Designing a nanobody against NifW

The target is NifW, a nitrogenase-stabilizing and protective protein from a Verrucomicrobiota bacterium. Its sequence, possibly one domain of the protein, is: MISDDQIARLVELYSEFHHALDPFAPRVLEAERQFFELLRTLHVTHAPDVPYDEFRRYAVRKCKLYLSKNP

The starting binder is a nanobody: QVQLVETGGGLVQAGGSLRLSCAASGSVSSLKTAGWFRQAPGKEREFVATIVMITDSTYYADSVKGRFTISRDNGKNMVYLQMHSLKPEDTAIYYCAADRFISGSNPGLYDYWGQGTQVTVSS

The two are predicted to dock like this:
Amino acid sequence: MISDDQIARLVELYSEFHHALDPFAPRVLEAERQFFELLRTLHVTHAPDVPYDEFRRYAVRKCKLYLSKNP
Amino acid sequence: QVQLVETGGGLVQAGGSLRLSCAASGSVSSLKTAGWFRQAPGKEREFVATIVMITDSTYYADSVKGRFTISRDNGKNMVYLQMHSLKPEDTAIYYCAADRFISGSNPGLYDYWGQGTQVTVSS
Repeated sequence: MISDDQIARLVELYSEFHHALDPFAPRVLEAERQFFELLRTLHVTHAPDVPYDEFRRYAVRKCKLYLSKNP
Repeated sequence: QVQLVETGGGLVQAGGSLRLSCAASGSVSSLKTAGWFRQAPGKEREFVATIVMITDSTYYADSVKGRFTISRDNGKNMVYLQMHSLKPEDTAIYYCAADRFISGSNPGLYDYWGQGTQVTVSS
């Protein structure tokens, strides 16, 4: 399982591109790149036995749920 | 929930045109982004176009700019992809996608997907 600190970092990155009205602005694209970089690192380090697509869906849903409750 | 259904695919000669349609049903008022992705055999899904609902701003992959247009009909919950000047490399299954958050070009960020419609461009 990934820690609360790791979830918080994912949410920070996700919120950077989720709140942008232009999802292709350079700053937003960089945050998206960092989000998926961290996600792959967390997958390999903490849940290598779970398929990446499953891990990604879980993590993205957690971020979306958090932001739905904390707009 | 949201269901997406694509129509309008088919076989067309190079240089030809097609218009794809995506009908959305269910909790459609919650959607903030809709887009089109495509996947050729043996390749990853790739971004084609996206529209941000609140601004009506549109964005395109470099490979389709000037040839494809994304649009929507708010009253009919429809999203369209008008394709012109089609090339054999445009051959793929085209997927409509949508999300309750503003999302860009990464298919991994979209929650809702249609089943896809085949587009084949012959030389």

The site on NifW combines helical residues (Y14, F17, L29, E32, R33, F36, R56, V60, K64) with a loop stretch (H18 and A20 through F24). The nanobody meets it through CDR3, CDR2 and framework residue F47. Numbering runs sequentially along each chain and follows no antibody scheme. Every structure and outcome here is computed, and nothing has been measured.

Round 1 makes S105K and N106R in CDR3, where S105 rests on target F24 and N106 on target F36. What do longer, positive side chains do here?

Prediction: The variant scores level with the start, which remains the current lead. K105 still meets target F24, while R106 keeps F36 and adds a salt bridge to target E32. The new charge pair brings no net gain in this combination.

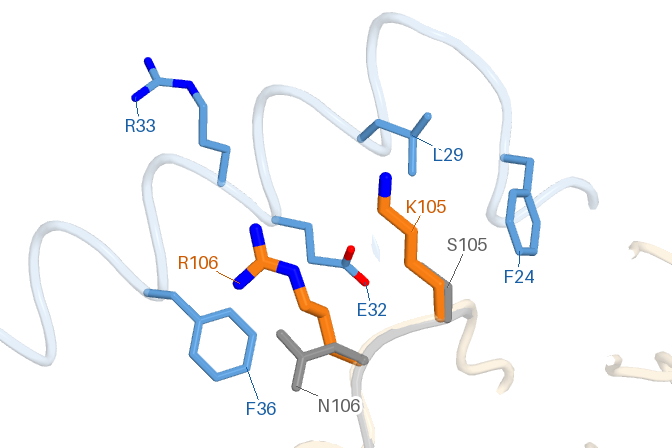
N106R and S105K near target F24, E32 and F36, with old side chains gray, new ones orange and target residues blue. Each close-up shows one of several predicted models, with close polar atoms joined by dashes; the text goes by what most predictions agree on, which may be fewer bonds.

Round 2 combines Y59P in CDR2 with L109V in CDR3. Y59 hydrogen-bonds to target D22 and lies against D22, P23 and F24. L109 sits among target Y14, F17, E32 and F36, its backbone bonded to K64. How do smaller residues fare?

Prediction: This design scores below the current lead, and no reliable pose emerges. Proline removes the ring and hydroxyl, and valine has less reach into the aromatic patch, so either could be responsible.

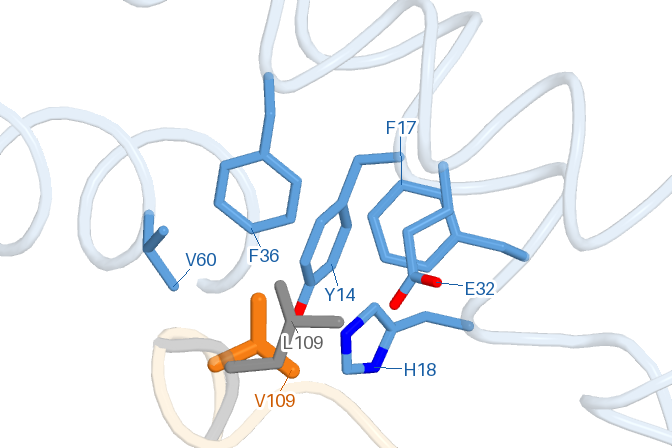
L109V beside target Y14, F17, E32 and F36.

Round 3 tries S103R alone. This CDR3 serine only grazes target P23. What happens with arginine in its place?

Prediction: It scores far above the start and becomes the current lead. R103 hydrogen-bonds to target Y14 and H18, probably because its long side chain carries donors to groups that serine cannot reach. The gain comes even though R103 lies near the like charge of target K64. It also survives the loss of binder D99's salt bridge and L109's backbone bond to K64, and of Y59's packing on target D22.

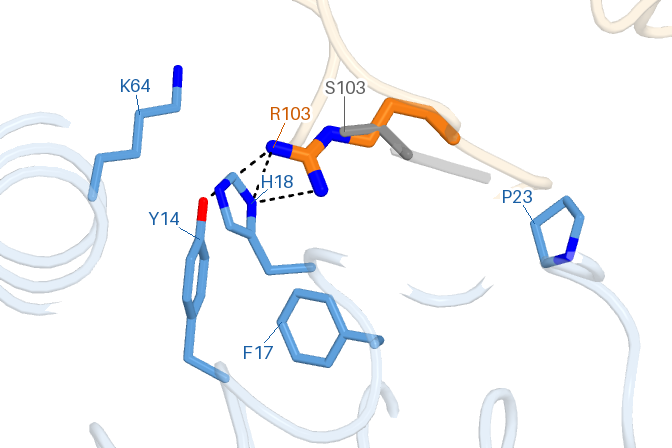
S103R with target Y14, H18, P23 and K64.

Round 4 pairs S105K with P107L in CDR3. S105 touches target F24, and P107 has no lasting contact with NifW. Where does this pair land?

Prediction: Above the current lead is where it scores, and both edits are carried forward. K105 stays on target F24, L107 makes no steady contact, and binder N106 gains a hydrogen bond to target E32. Replacing proline may let the loop settle differently, but the edits cannot be separated.

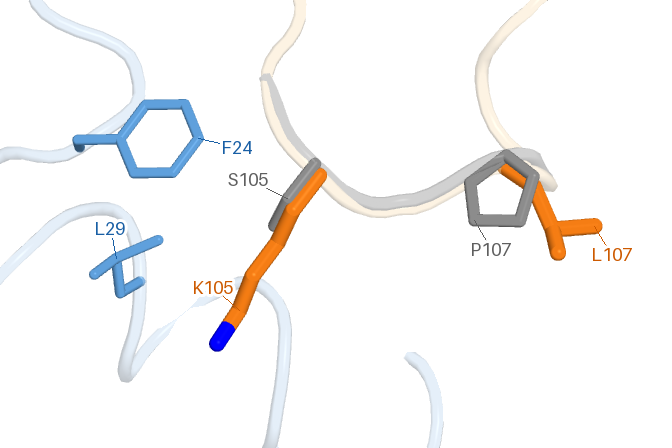
S105K and P107L near target F24 and L29.

Round 5 changes CDR3 glycines with G104A and G108A. G104 brushes target P23 and F24, while the backbone of G108 hydrogen-bonds to target R56. What does a methyl group at each do?

Prediction: The pair scores far below the current lead. A104 packs against target P23 and F24, A108 keeps the backbone bond and meets target F36 and R56, and binder L109 reaches target V60. Binder N106, however, loses its bond to E32. The added packing may come at the price of a loop shape that needs glycine.

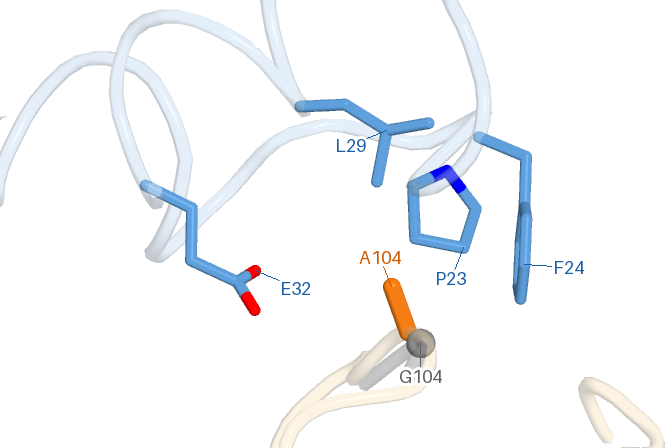
G104A beside target P23, F24, L29 and E32.

Round 6 tests G108T alone, at the glycine whose backbone holds target R56. How does a branched side chain compare?

Prediction: It scores about even with the current lead and is not kept. T108 retains the bond and packs on R56. Binder Y59 regains packing on target D22, while L109 loses target E32. Since position 108 accepts threonine, G104A becomes the likelier culprit in round 5.

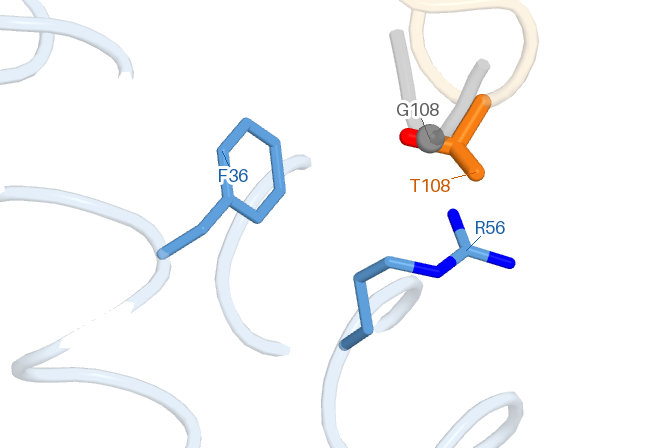
G108T next to target F36 and R56.

Round 7 brings V28T in CDR1 together with R100L and N106R in CDR3. Neither V28 nor R100 steadily touches NifW, while N106 hydrogen-bonds to target E32 and lies against E32 and F36. What is the combined effect?

Prediction: The trio scores above the current lead and replaces it. T28 and L100 make no steady contact, and R106 packs on target E32 and F36 with neither the hydrogen bond nor the salt bridge of round 1. These contacts do not explain the gain, and no single edit can claim it.

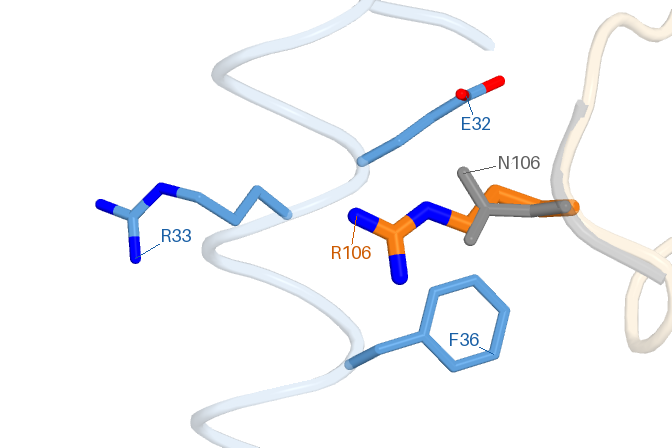
N106R with target E32, R33 and F36.

Round 8 makes T50V in CDR2 and L109V in CDR3. T50 rests on target F24, and L109 on target F17, E32 and F36. Can valine stand in for both?

Prediction: The result scores far below the current lead, with no dependable pose. Both designs containing V109 have now fallen, which suggests that leucine's reach matters. Each carried another edit, though, and here the loss of T50's hydroxyl could contribute.

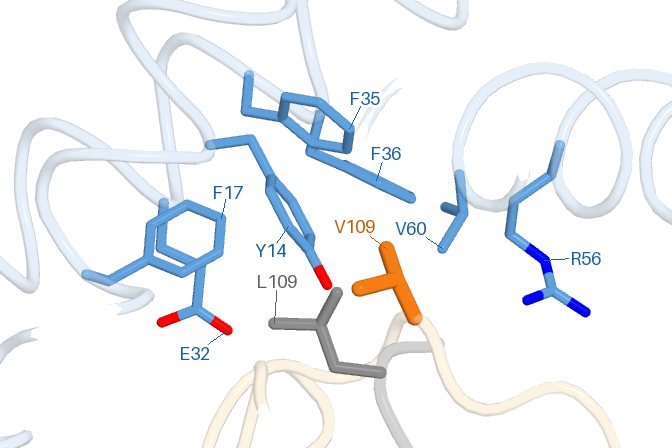
L109V among target Y14, F17, E32, F36 and V60.

Round 9 applies L100P, R103S and R106N in CDR3. L100 has no steady contact, R103 bonds to target Y14 and H18, and R106 leans on target E32 and F36. What follows from adding proline and restoring these starting residues?

Prediction: This variant scores far below the current lead. S103 merely skims target P23, N106 keeps the packing on E32 and F36, and P100 stays out of steady contact. Binder Y59 again packs on target D22, D99 regains its salt bridge to target K64, and F101 reaches target L67, without making up the difference. Given round 3, losing R103's hydrogen bonds is the likeliest cause, though the other edits may add to it.

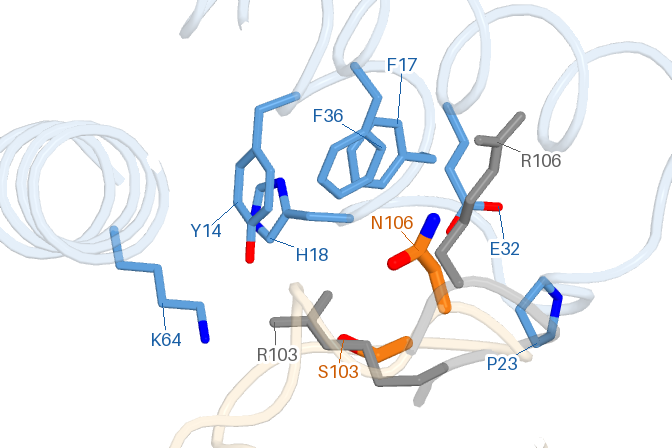
R106N and R103S with target Y14, H18, P23, E32 and F36.

Round 10 makes the single edit G104L, where glycine lightly touches target P23, F24 and E32. How does a large hydrophobic residue sit there?

Prediction: Leucine scores far below the current lead, and the complex cannot be placed with confidence. This time position 104 alone is responsible. Together with round 5, that suggests a gap too tight for a side chain, or a backbone turn that suits only glycine.

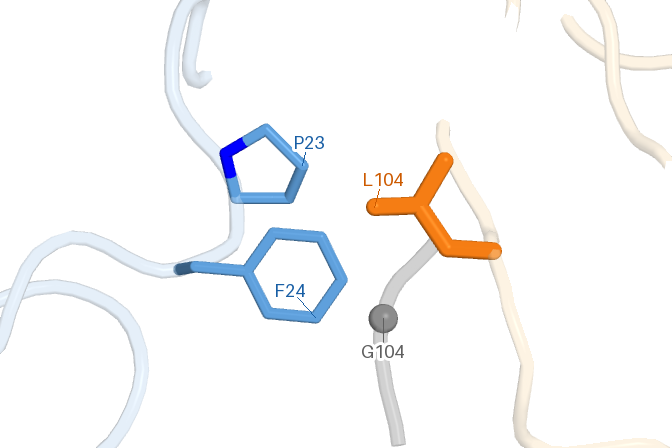
G104L against target P23 and F24.

Round 11 combines F101L, R103L and R106P in CDR3. F101 lies against target H18 and K64, R103 bonds to target Y14 and H18, and R106 covers target E32 and F36. What does this less polar loop yield?

Prediction: It scores far below the current lead and finds no trustworthy pose. Leucine cannot supply R103's hydrogen bonds, position 101 loses its flat ring, and proline restricts the backbone. Any of these might account for the drop.

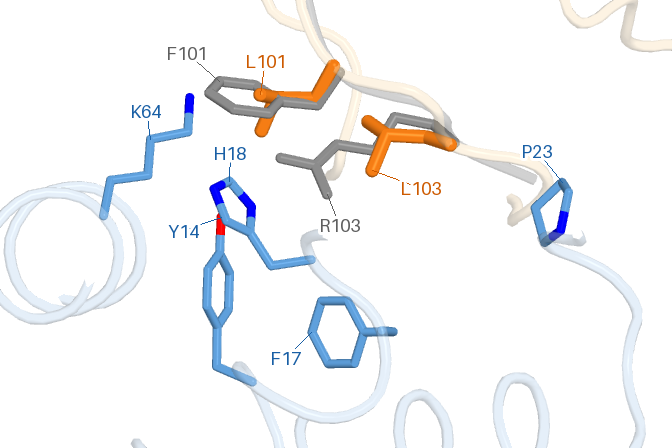
F101L and R103L, laid onto the earlier design's pose, near target Y14, H18 and K64.

Round 12 pairs Y59I with F101Y. In CDR2, Y59 bonds to target D22 and rests on P23 and F24. In CDR3, F101 meets target H18 and K64. What comes of removing one tyrosine and introducing another?

Prediction: Together they score far below the current lead, leaving the pose uncertain. Isoleucine lacks the ring and hydroxyl that suit the target loop, while the added hydroxyl at 101 might be hard to accommodate. Neither explanation is isolated.

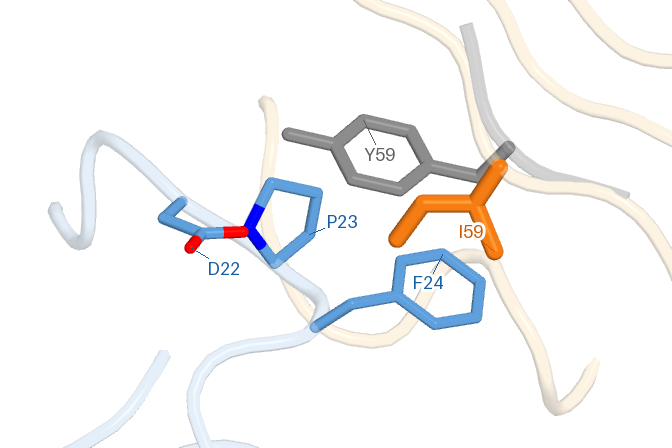
Y59I, laid onto the earlier design's pose, beside target D22, P23 and F24.

Round 13 makes Y59F, I102F and G104T. Y59 engages target D22, P23 and F24, CDR3's I102 packs against target L21 and P23, and G104 sits lightly by target P23, F24 and E32. How does this set compare?

Prediction: The design scores far below the current lead, without a credible pose. Phenylalanine keeps the ring at 59 but lacks the hydroxyl, and it adds bulk at 102. Replacing G104 could be enough by itself, so little can be concluded about the other edits.

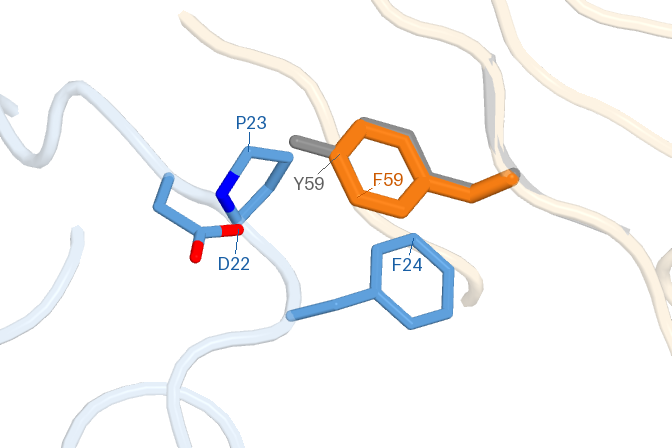
Y59F, laid onto the earlier design's pose, with target D22, P23 and F24.

Round 14 tries I102R alone, replacing the isoleucine that lies on target L21 and P23. What does arginine do at this spot?

Prediction: Here arginine scores far below the current lead, and no convincing pose forms. Target L21 and P23 offer a nonpolar surface, which probably suits a compact hydrophobic residue better than a long, charged one.

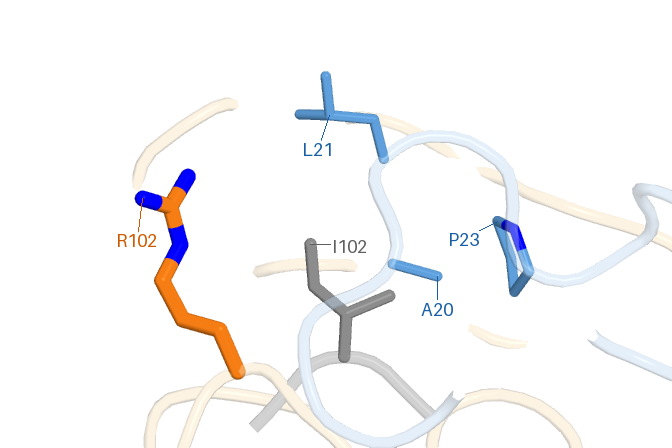
I102R near target A20, L21 and P23.

Round 15 joins I102R with R103L and K105V. I102 touches target L21 and P23, R103 bonds to target Y14 and H18, and K105 rests on target F24. Can the arginine move one place along CDR3?

Prediction: The rearranged loop scores far below the current lead and has no settled pose. It likely gives up both the nonpolar packing at 102 and the hydrogen bonds at 103. Since I102R is damaging alone, the effect of K105V remains unknown.

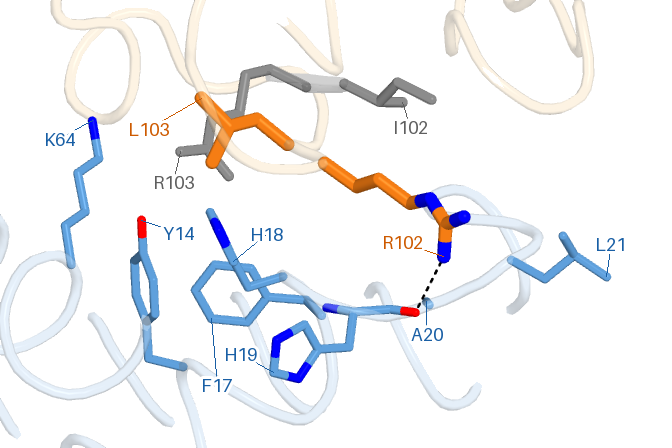
I102R and R103L with target Y14, H18, L21 and K64.

Round 16 makes Y59A, R103Y and K105R. Y59 contacts target D22, P23 and F24, R103 bonds to target Y14 and H18, and K105 meets target F24. How does this combination fare?

Prediction: It scores far below the current lead, again lacking a reliable pose. Alanine strips away the ring and hydroxyl at 59, and tyrosine may not reproduce arginine's bonding geometry at 103. The milder K105R cannot be judged separately.

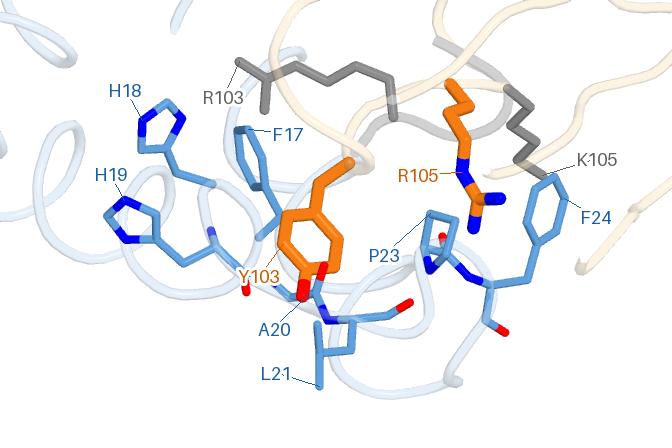
R103Y and K105R, laid onto the earlier design's pose, near target H18, P23 and F24.

The best design overall comes from round 7. It carries V28T, R100L, S103R, S105K, N106R and P107L, scores far above the start, and has a confidently predicted interface. Its sequence is: QVQLVETGGGLVQAGGSLRLSCAASGSTSSLKTAGWFRQAPGKEREFVATIVMITDSTYYADSVKGRFTISRDNGKNMVYLQMHSLKPEDTAIYYCAADLFIRGKRLGLYDYWGQGTQVTVSS

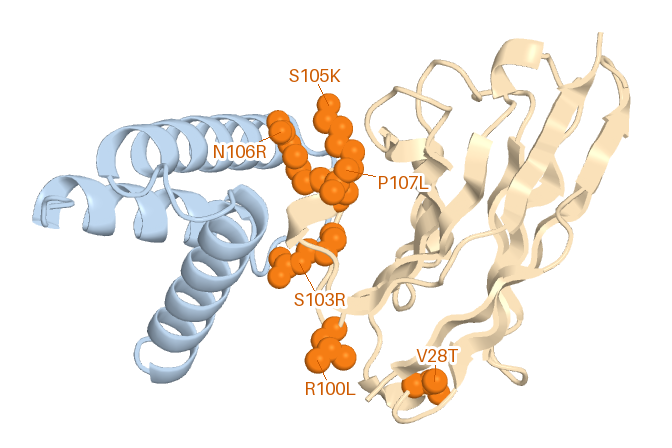
The whole final complex, with the target pale blue, the binder pale orange and side chains that differ from the start as orange spheres.

The predictions favor a binder that covers NifW's L21 to F24 loop and reaches across to the neighboring helices. The clearest preferences, each backed by a single edit, lie in CDR3: a hydrophobic isoleucine at 102 against target L21 and P23, an arginine at 103 to hydrogen-bond with target Y14 and H18, and glycine at 104.

Around that core, the modelled interface uses binder F47, T50 and K105 on target F24, V52 on target P23, and the ring and hydroxyl of Y59 at target D22 to F24. Binder F101 lays its ring against target H18 and K64, and D111 pairs its negative charge with K64. Binder R106 and L109 cover target E32 and F36, with the leucine also reaching F17. The backbone at 108 bonds to target R56, whether the residue is glycine or threonine.

The predictions argue against a positive charge at 102, a side chain at 104 and giving up arginine at 103. They also discourage shortening L109 or replacing Y59 or F101, although those changes were only tested alongside others. Extra packing or a new salt bridge is not, by itself, a sign of better predicted binding.